A nanobody against a Pseudomonadota hydroxylase domain-containing protein

The starting design was a 123-residue nanobody that laid its three CDR loops across helices, strands and loops of an aspartyl/asparaginyl/proline hydroxylase domain-containing protein from Pseudomonadota. All structures and binding effects here are computed estimates that experiments would have to confirm.

Target sequence, possibly a single domain: MGSLAEAAVPLMDEIIKKHYEPGGTIIRAMAAKLFAGERITPHTDKHPSFHIAHRIHIPITTNDLVRFTIGGRPFHLEVGKVYEVNNQNTHSVMNRGKEDRITFIFDYMPPDIRDKAKSV

Starting nanobody: QVQLVESGGGLAQAGGSLRLSCAASGRTISTKLVAWFRQPPGKEREFVAAGLLILGFTYYADSVKGRFTISRDNAKNTVYLQMNSLKPEDTAVYYCAAKRLSFAGEGDDYDYWGQGTQVTVSS

The predicted pose of the binder on its target:
């Protein structure tokens, strides 16, 4: 739980440094498992931080029968790639495969916009 | 620049064990997806095992599950493939490869490859 997030800091920092404004805050980090045959039903994420943070998915395991749906559109998320997911859209995941699906997820809140404007 | 060098290949009897090493020089591979591939004689290269080892996650081809284990030693910047219960069909040149994680739409290829090490398993 907390030790996985701590061990993953160098990886999350590398992704942040390459793709986002550095100097922000990692709000959450976790591994999420969806067992074979299970689903996460359509929903939106309700936590207030979803309006101010990037949600990043790193698929660790998957199979051809996992379907990730965002805003009514289906996607297949690939191992070895990084995805920013808009968690304000309705989304769902269905694992019709025989193997569990595991994704590492973290939320990154970039630094205050006013601080960025001052440095220009 | 990262250079990968495999070692630990050689001759083994069926039922035996070997441990392959993939030593990285230059930058750390701790944040990389590291994989082992093999090319059997006269066949195309095939996936063996991979790990995003900083997160503790590993994946194996069905043909090697339960027999092979990928692991790491961060102090030595080295990834290992422990191969147990070897079979003649495990005979191949084994390659390690590594890639930076990239966003979808960026390149998919592994960034770094080793030269390969021969593993021969006799019956």
């Amino acid at each position: 739980m907390g030790s996985l997030a701590e061990a993953a800091v160098p990886l999350m920092d590398e992704i942040i440094k390459k793709h986002y404004e550095p100097g922000g805050t990692i709000i959450r980090a976790m591994a999420a498992k969806l067992f074979a045959g299970e689903r996460i039903t359509p929903h939106t994420d309700k936590h207030p931080s979803f309006h101010i943070a990037h949600r990043i998915h790193i698929p660790i395991t998957t199979n051809d029968l996992v379907r990730f749906t965002i805003g009514g559109r289906p996607f297949h998320l690939e191992v070895g790639k990084v995805y920013e997911v808009n968690n304000q859209n309705t989304h769902s995941v269905m694992n019709r495969g025989k193997e569990d699906r595991i994704t590492f997820i973290f939320d990154y809140m970039p630094p205050d916009i006013r601080d960025k404007a001052k440095s220009v | 620049q990262v250079q990968l060098v495999e070692s630990g290949g050689g001759l083994a009897q069926a039922g035996g064990s070997l441990r392959l090493s993939c030593a990285a020089s230059g930058r750390t591979i701790s944040t990389k997806l590291v994989a082992w591939f093999r090319q059997p004689p006269g066949k195309e290269r095939e996936f063996v095992a991979a790990g995003l080892l900083i997160l503790g996650f590993t994946y194996y081809a069905d043909s090697v599950k339960g027999r092979f284990t990928i692991s790491r030693d961060n102090a030595k910047n080295t990834v290992y493939l422990q191969m147990n219960s070897l079979k003649p069909e495990d005979t191949a040149v084994y390659y390690c490869a590594a890639k930076r994680l990239s966003f979808a739409g960026e390149g998919d290829d592994y960034d770094y490859w080793g030269q390969g090490t021969q593993v021969t398993v006799s019956s």

Numbering runs sequentially along each chain, without an antibody scheme. In CDR1, T31 hydrogen-bonded to target E14, and K32 formed a salt bridge with it. In CDR2, I54, L55 and F57 covered a hydrophobic surface that included target L11, I60 and F104. In CDR3, L101 and F103 made nonpolar contacts, while the backbones of S102 and A104 hydrogen-bonded to that of target V82. Each step altered the parent sequence, meaning the best design up to then.

Step 1 combined L55Y and F103V. L55 had rested on target L4, A8, L11 and F104, and F103 on target I15, H19, Y20 and V82 through E84. Predicted affinity fell sharply. No reliable binding pose emerged, perhaps because two hydrophobic contacts were reshaped at once.

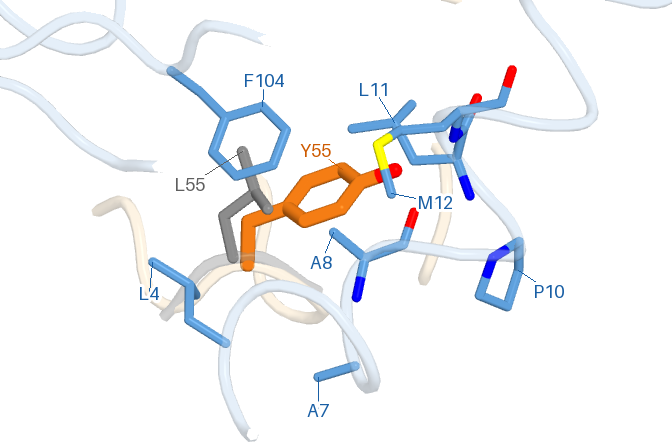
Binder L55Y overlaid on the parent pose near target L4, A8, L11 and F104, with the old side chain gray, the new one orange and target residues blue. In every panel, a dashed line is a polar contact in that particular model; the text goes by what most predictions agree on, which may be fewer bonds.

Step 2 changed the same two residues through L55K and F103Y. This was predicted to impair binding severely, and the nanobody could not be placed with confidence. Burying a charged lysine in a nonpolar patch is a plausible cost, though the tyrosine may have contributed.

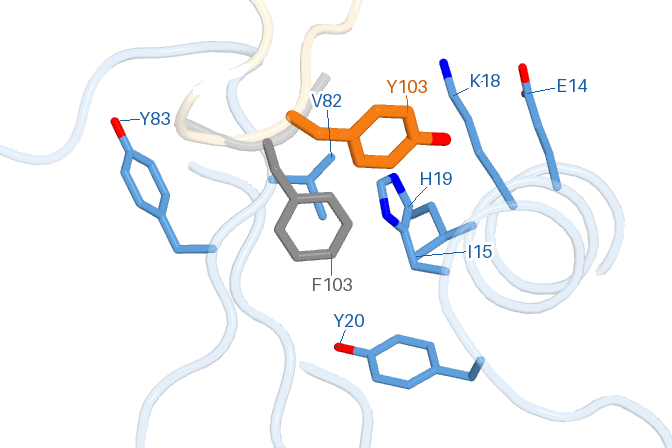
Binder F103Y near target I15, H19, Y20 and V82.

Step 3 made L55V, F57D and S102D. Beside the L55 patch, F57 had touched target A31, I60 and I102, while S102 had paired with the backbone of target V82. The variant was far inferior by the score. Its pose was uncertain, and trading a ring for a carboxylate at 57 probably suited that hydrophobic surface poorly.

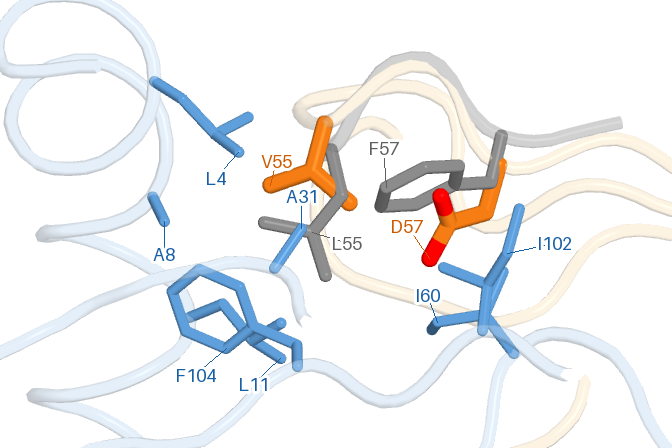
Binder L55V and F57D overlaid on the parent pose near target L4, A31, I60 and F104.

Step 4 paired L33V with L101A. L33 had only grazed target G80, whereas L101 had lain against target L11, I58 and G80. The pair was predicted to be very harmful and gave no dependable pose. Alanine likely left a gap at 101, although that change was not tested alone.

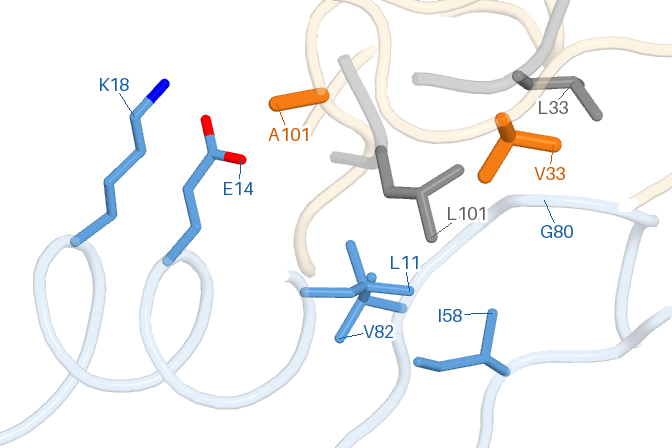
Binder L101A and L33V near target L11, I58 and G80.

Step 5 introduced K32Y, R100K and L101F. K32 had held the salt bridge to target E14, R100 had sat near the like-charged target K18, and L101 had covered target L11, I58 and G80. Predicted affinity rose, and all three changes entered the parent sequence. F101 kept the leucine's partners and added target V82, K100 brushed target E14 and G80, and Y32 made no lasting contact. Reduced repulsion or fuller packing may have outweighed the lost salt bridge.

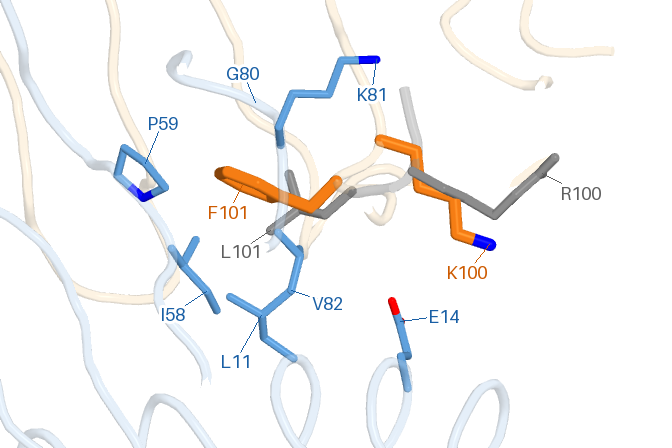
Binder L101F and R100K near target L11, E14, I58 and V82.

Step 6 tried T31G, F57P and F103K. T31 had touched target P10, L11 and E14, F57 had met target L4, A31, I60 and I102, and F103 had occupied the site around target I15 and Y20. The changes were predicted to impair binding greatly. No trustworthy pose remained, plausibly because two aromatic contacts and a hydrogen bond went together.

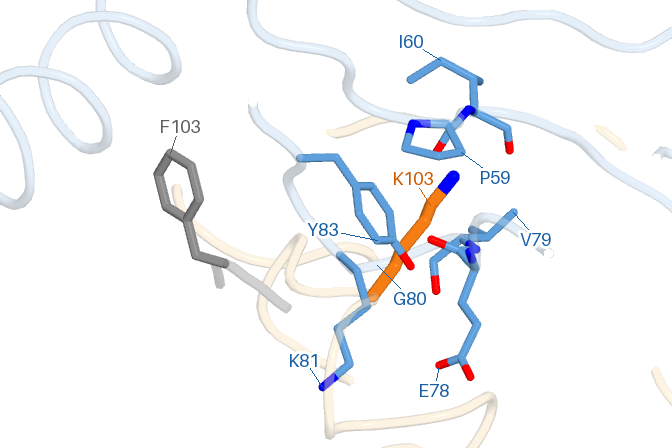
Binder F103K overlaid on the parent pose, with target I60, V79, K81 and Y83.

In step 7, Y59F and K100N altered a tyrosine lying on target T61 and a lysine skimming target E14 and G80. The result was inferior by the score, with an unresolved pose. Such light contacts do not readily explain the loss.

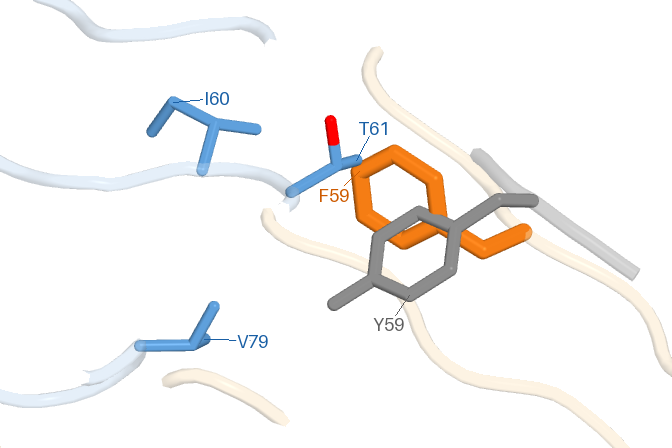
Binder Y59F near target I60, T61 and V79.

Step 8 made L55V alone, where leucine had contacted target L4, A7, A8 and F104. Predicted affinity dropped steeply, and no convincing pose was found. Valine is also hydrophobic, so its shorter, beta-branched shape was the likely problem. This change could account for much of the loss in step 3.

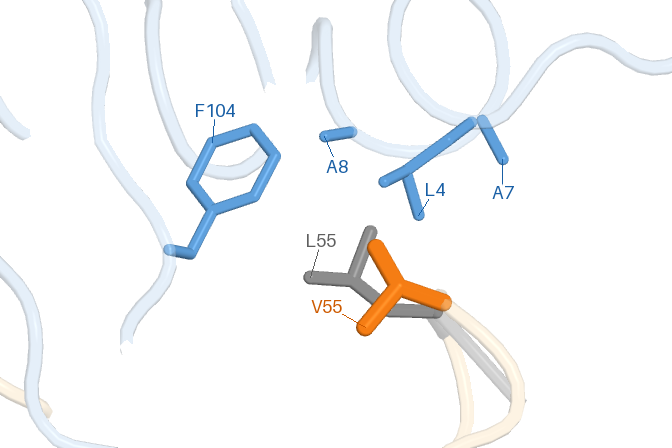
Binder L55V near target L4, A7, A8 and F104.

Step 9 brought together I29L, K100G and E106G. I29 had lacked a steady partner, K100 had made only glancing contacts, and E106 had hydrogen-bonded to target H19. The set was predicted to be highly harmful. The pose was undefined, possibly because that bond was removed and two glycines loosened CDR3.

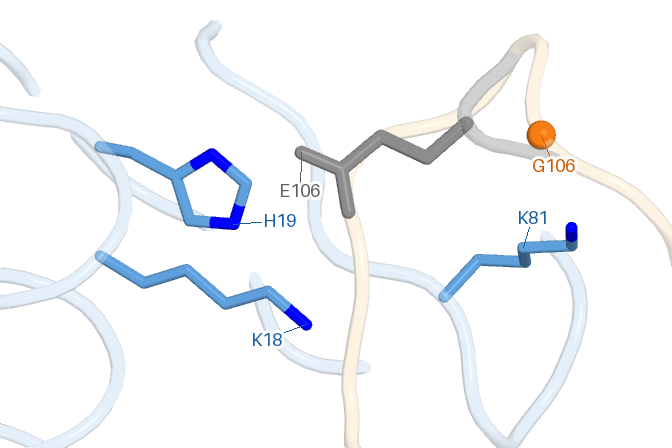
Binder E106G near target K18, H19 and K81.

Step 10 comprised Y59E, F103L and E106I. Y59 had touched target T61, F103 had spanned target I15, H19, Y20, V82 and Y83, and E106 had bonded to target H19. By the score, this variant was far inferior. It had no reliable placement, perhaps because both binder partners of target H19 changed together.

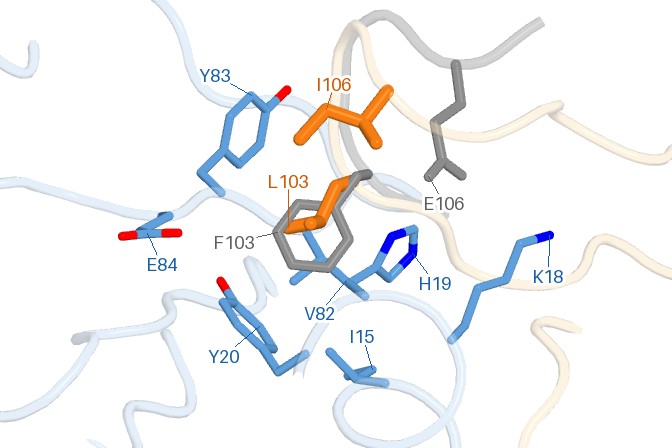
Binder F103L and E106I near target I15, H19, Y20 and Y83.

Step 11 was the single change S102A, at a serine whose backbone had hydrogen-bonded to target G80 and V82. It was predicted to improve binding and was carried forward. A102 retained the bond to V82, binder F103 gained target I56 and E84, and binder A104 lost its packing with target Y83. A backbone bond needs no hydroxyl, and alanine may have let the neighbouring ring settle better.

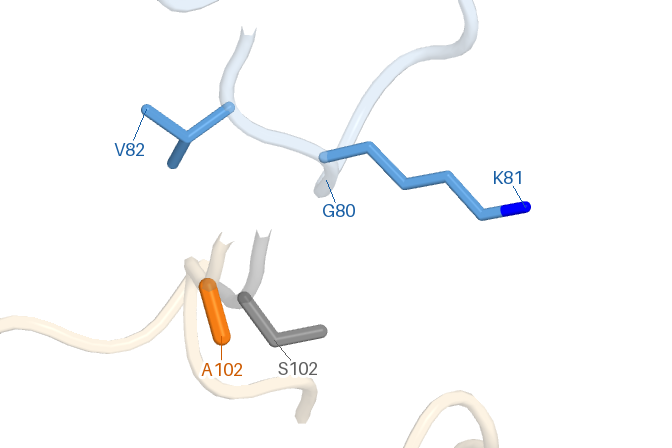
Binder S102A near target G80, K81 and V82.

Step 12 tested L55F with Y59L. L55 had sat against target L4, A7, A8 and F104, while Y59 by then had no consistent contact. Predicted affinity fell. F55 gave up target A7 and reached L11 and I60, L59 found no partner, and binder F57 lost target L4. The ring may have crowded its neighbours despite touching more of the target.

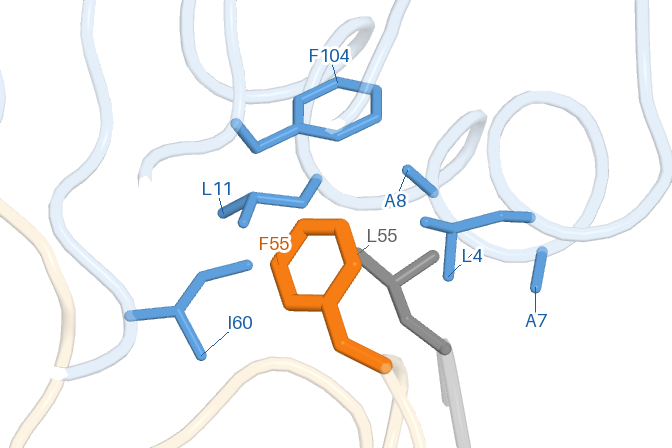
Binder L55F near target L4, A8, L11, I60 and F104.

Step 13 applied I54D, L55H and F103Y. I54 had leaned on target P10, L55 on its nonpolar patch, and F103 on the site lined by target I15, Y20, I56 and V82. The combination was predicted to be harmful. The nanobody shifted: D54 had no steady contact, H55 hydrogen-bonded to target E14, T31 lost its hold on that helix, and Y103 no longer reached target Y20 or I56. Added polarity probably made the original seating less favourable.

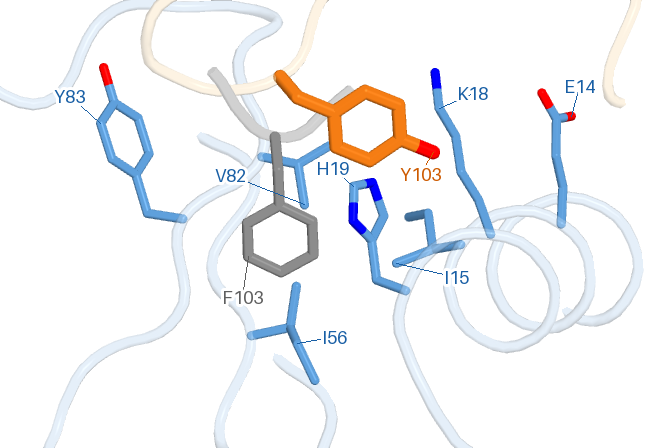
Binder F103Y near target I15, K18, H19 and V82.

Step 14 joined K100E to E106G. K100 had lightly touched target E14 and G80, and E106 had lain against target K18 and H19, hydrogen-bonding to the latter. Predicted affinity declined greatly, with no clear pose. E106G was shared with step 9, which casts suspicion on it, but both steps also removed K100.

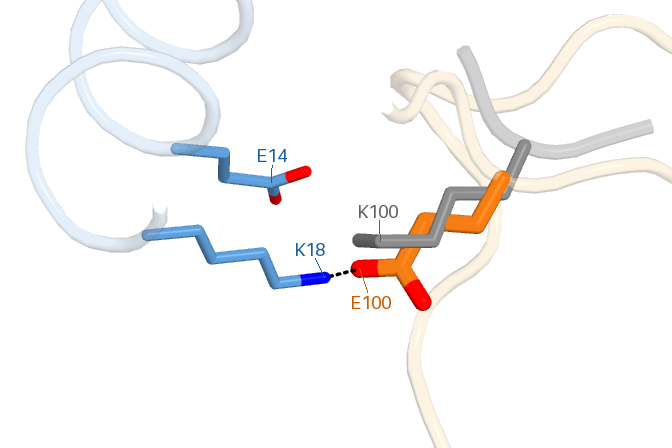
Binder K100E near target E14 and K18.

Step 15 made L52Q and F101L, the latter restoring the starting residue. L52 had contacted target L11 and I60, and F101 target L11, I58 and G80. The pair was predicted to be helpful and was kept. Q52 only grazed target L11, and L101 met target L11, I58 and V82. Binder I54 moved onto target A7 and A8, while L55 left them for L11. This repacking may explain the gain, which cannot be assigned to either change alone.

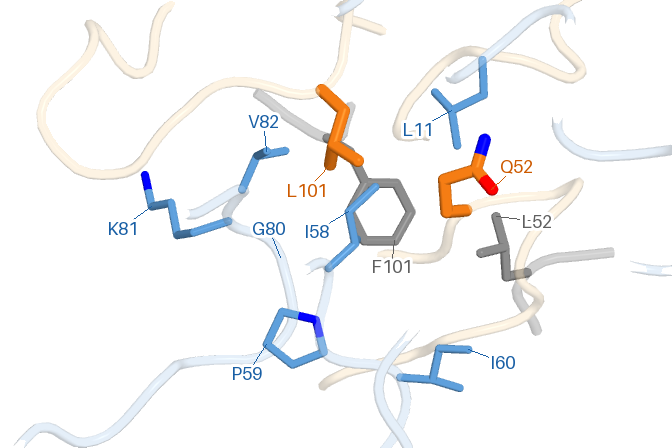
Binder F101L and L52Q near target L11, I58, I60 and V82.

The best design came from step 15 and carried K32Y, L52Q, R100K and S102A. It was far superior to the start by the score, and its interface was predicted with moderate confidence.

Final nanobody: QVQLVESGGGLAQAGGSLRLSCAASGRTISTYLVAWFRQPPGKEREFVAAGQLILGFTYYADSVKGRFTISRDNAKNTVYLQMNSLKPEDTAVYYCAAKKLAFAGEGDDYDYWGQGTQVTVSS

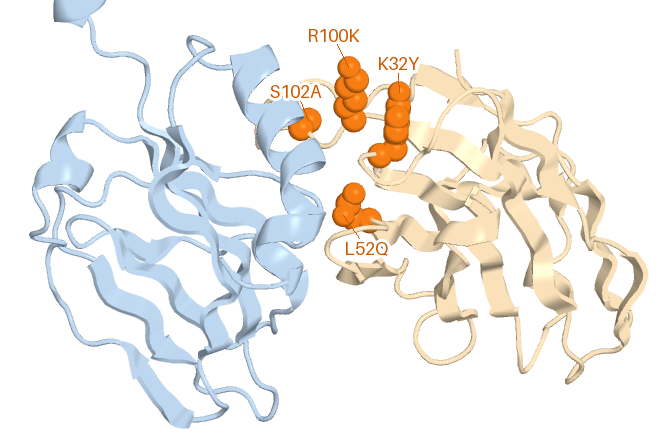
The final complex, with the target pale blue, the binder pale orange and side chains that differ from the start as orange spheres.

Overall, the predictions favoured hydrophobic packing around a backbone pairing with target V82. Binder position 55, facing target L11 and F104, did best as leucine, and even valine was costly. Position 101 accepted leucine or phenylalanine, and alanine was preferred to serine at 102. On weaker evidence from combined changes, they favoured phenylalanine at binder positions 57 and 103, lysine at 100, and the hydrogen bonds from T31 to target E14 and from E106 to target H19. They argued against charges on the hydrophobic patches, smaller side chains at the main nonpolar contacts, and new glycines in CDR3.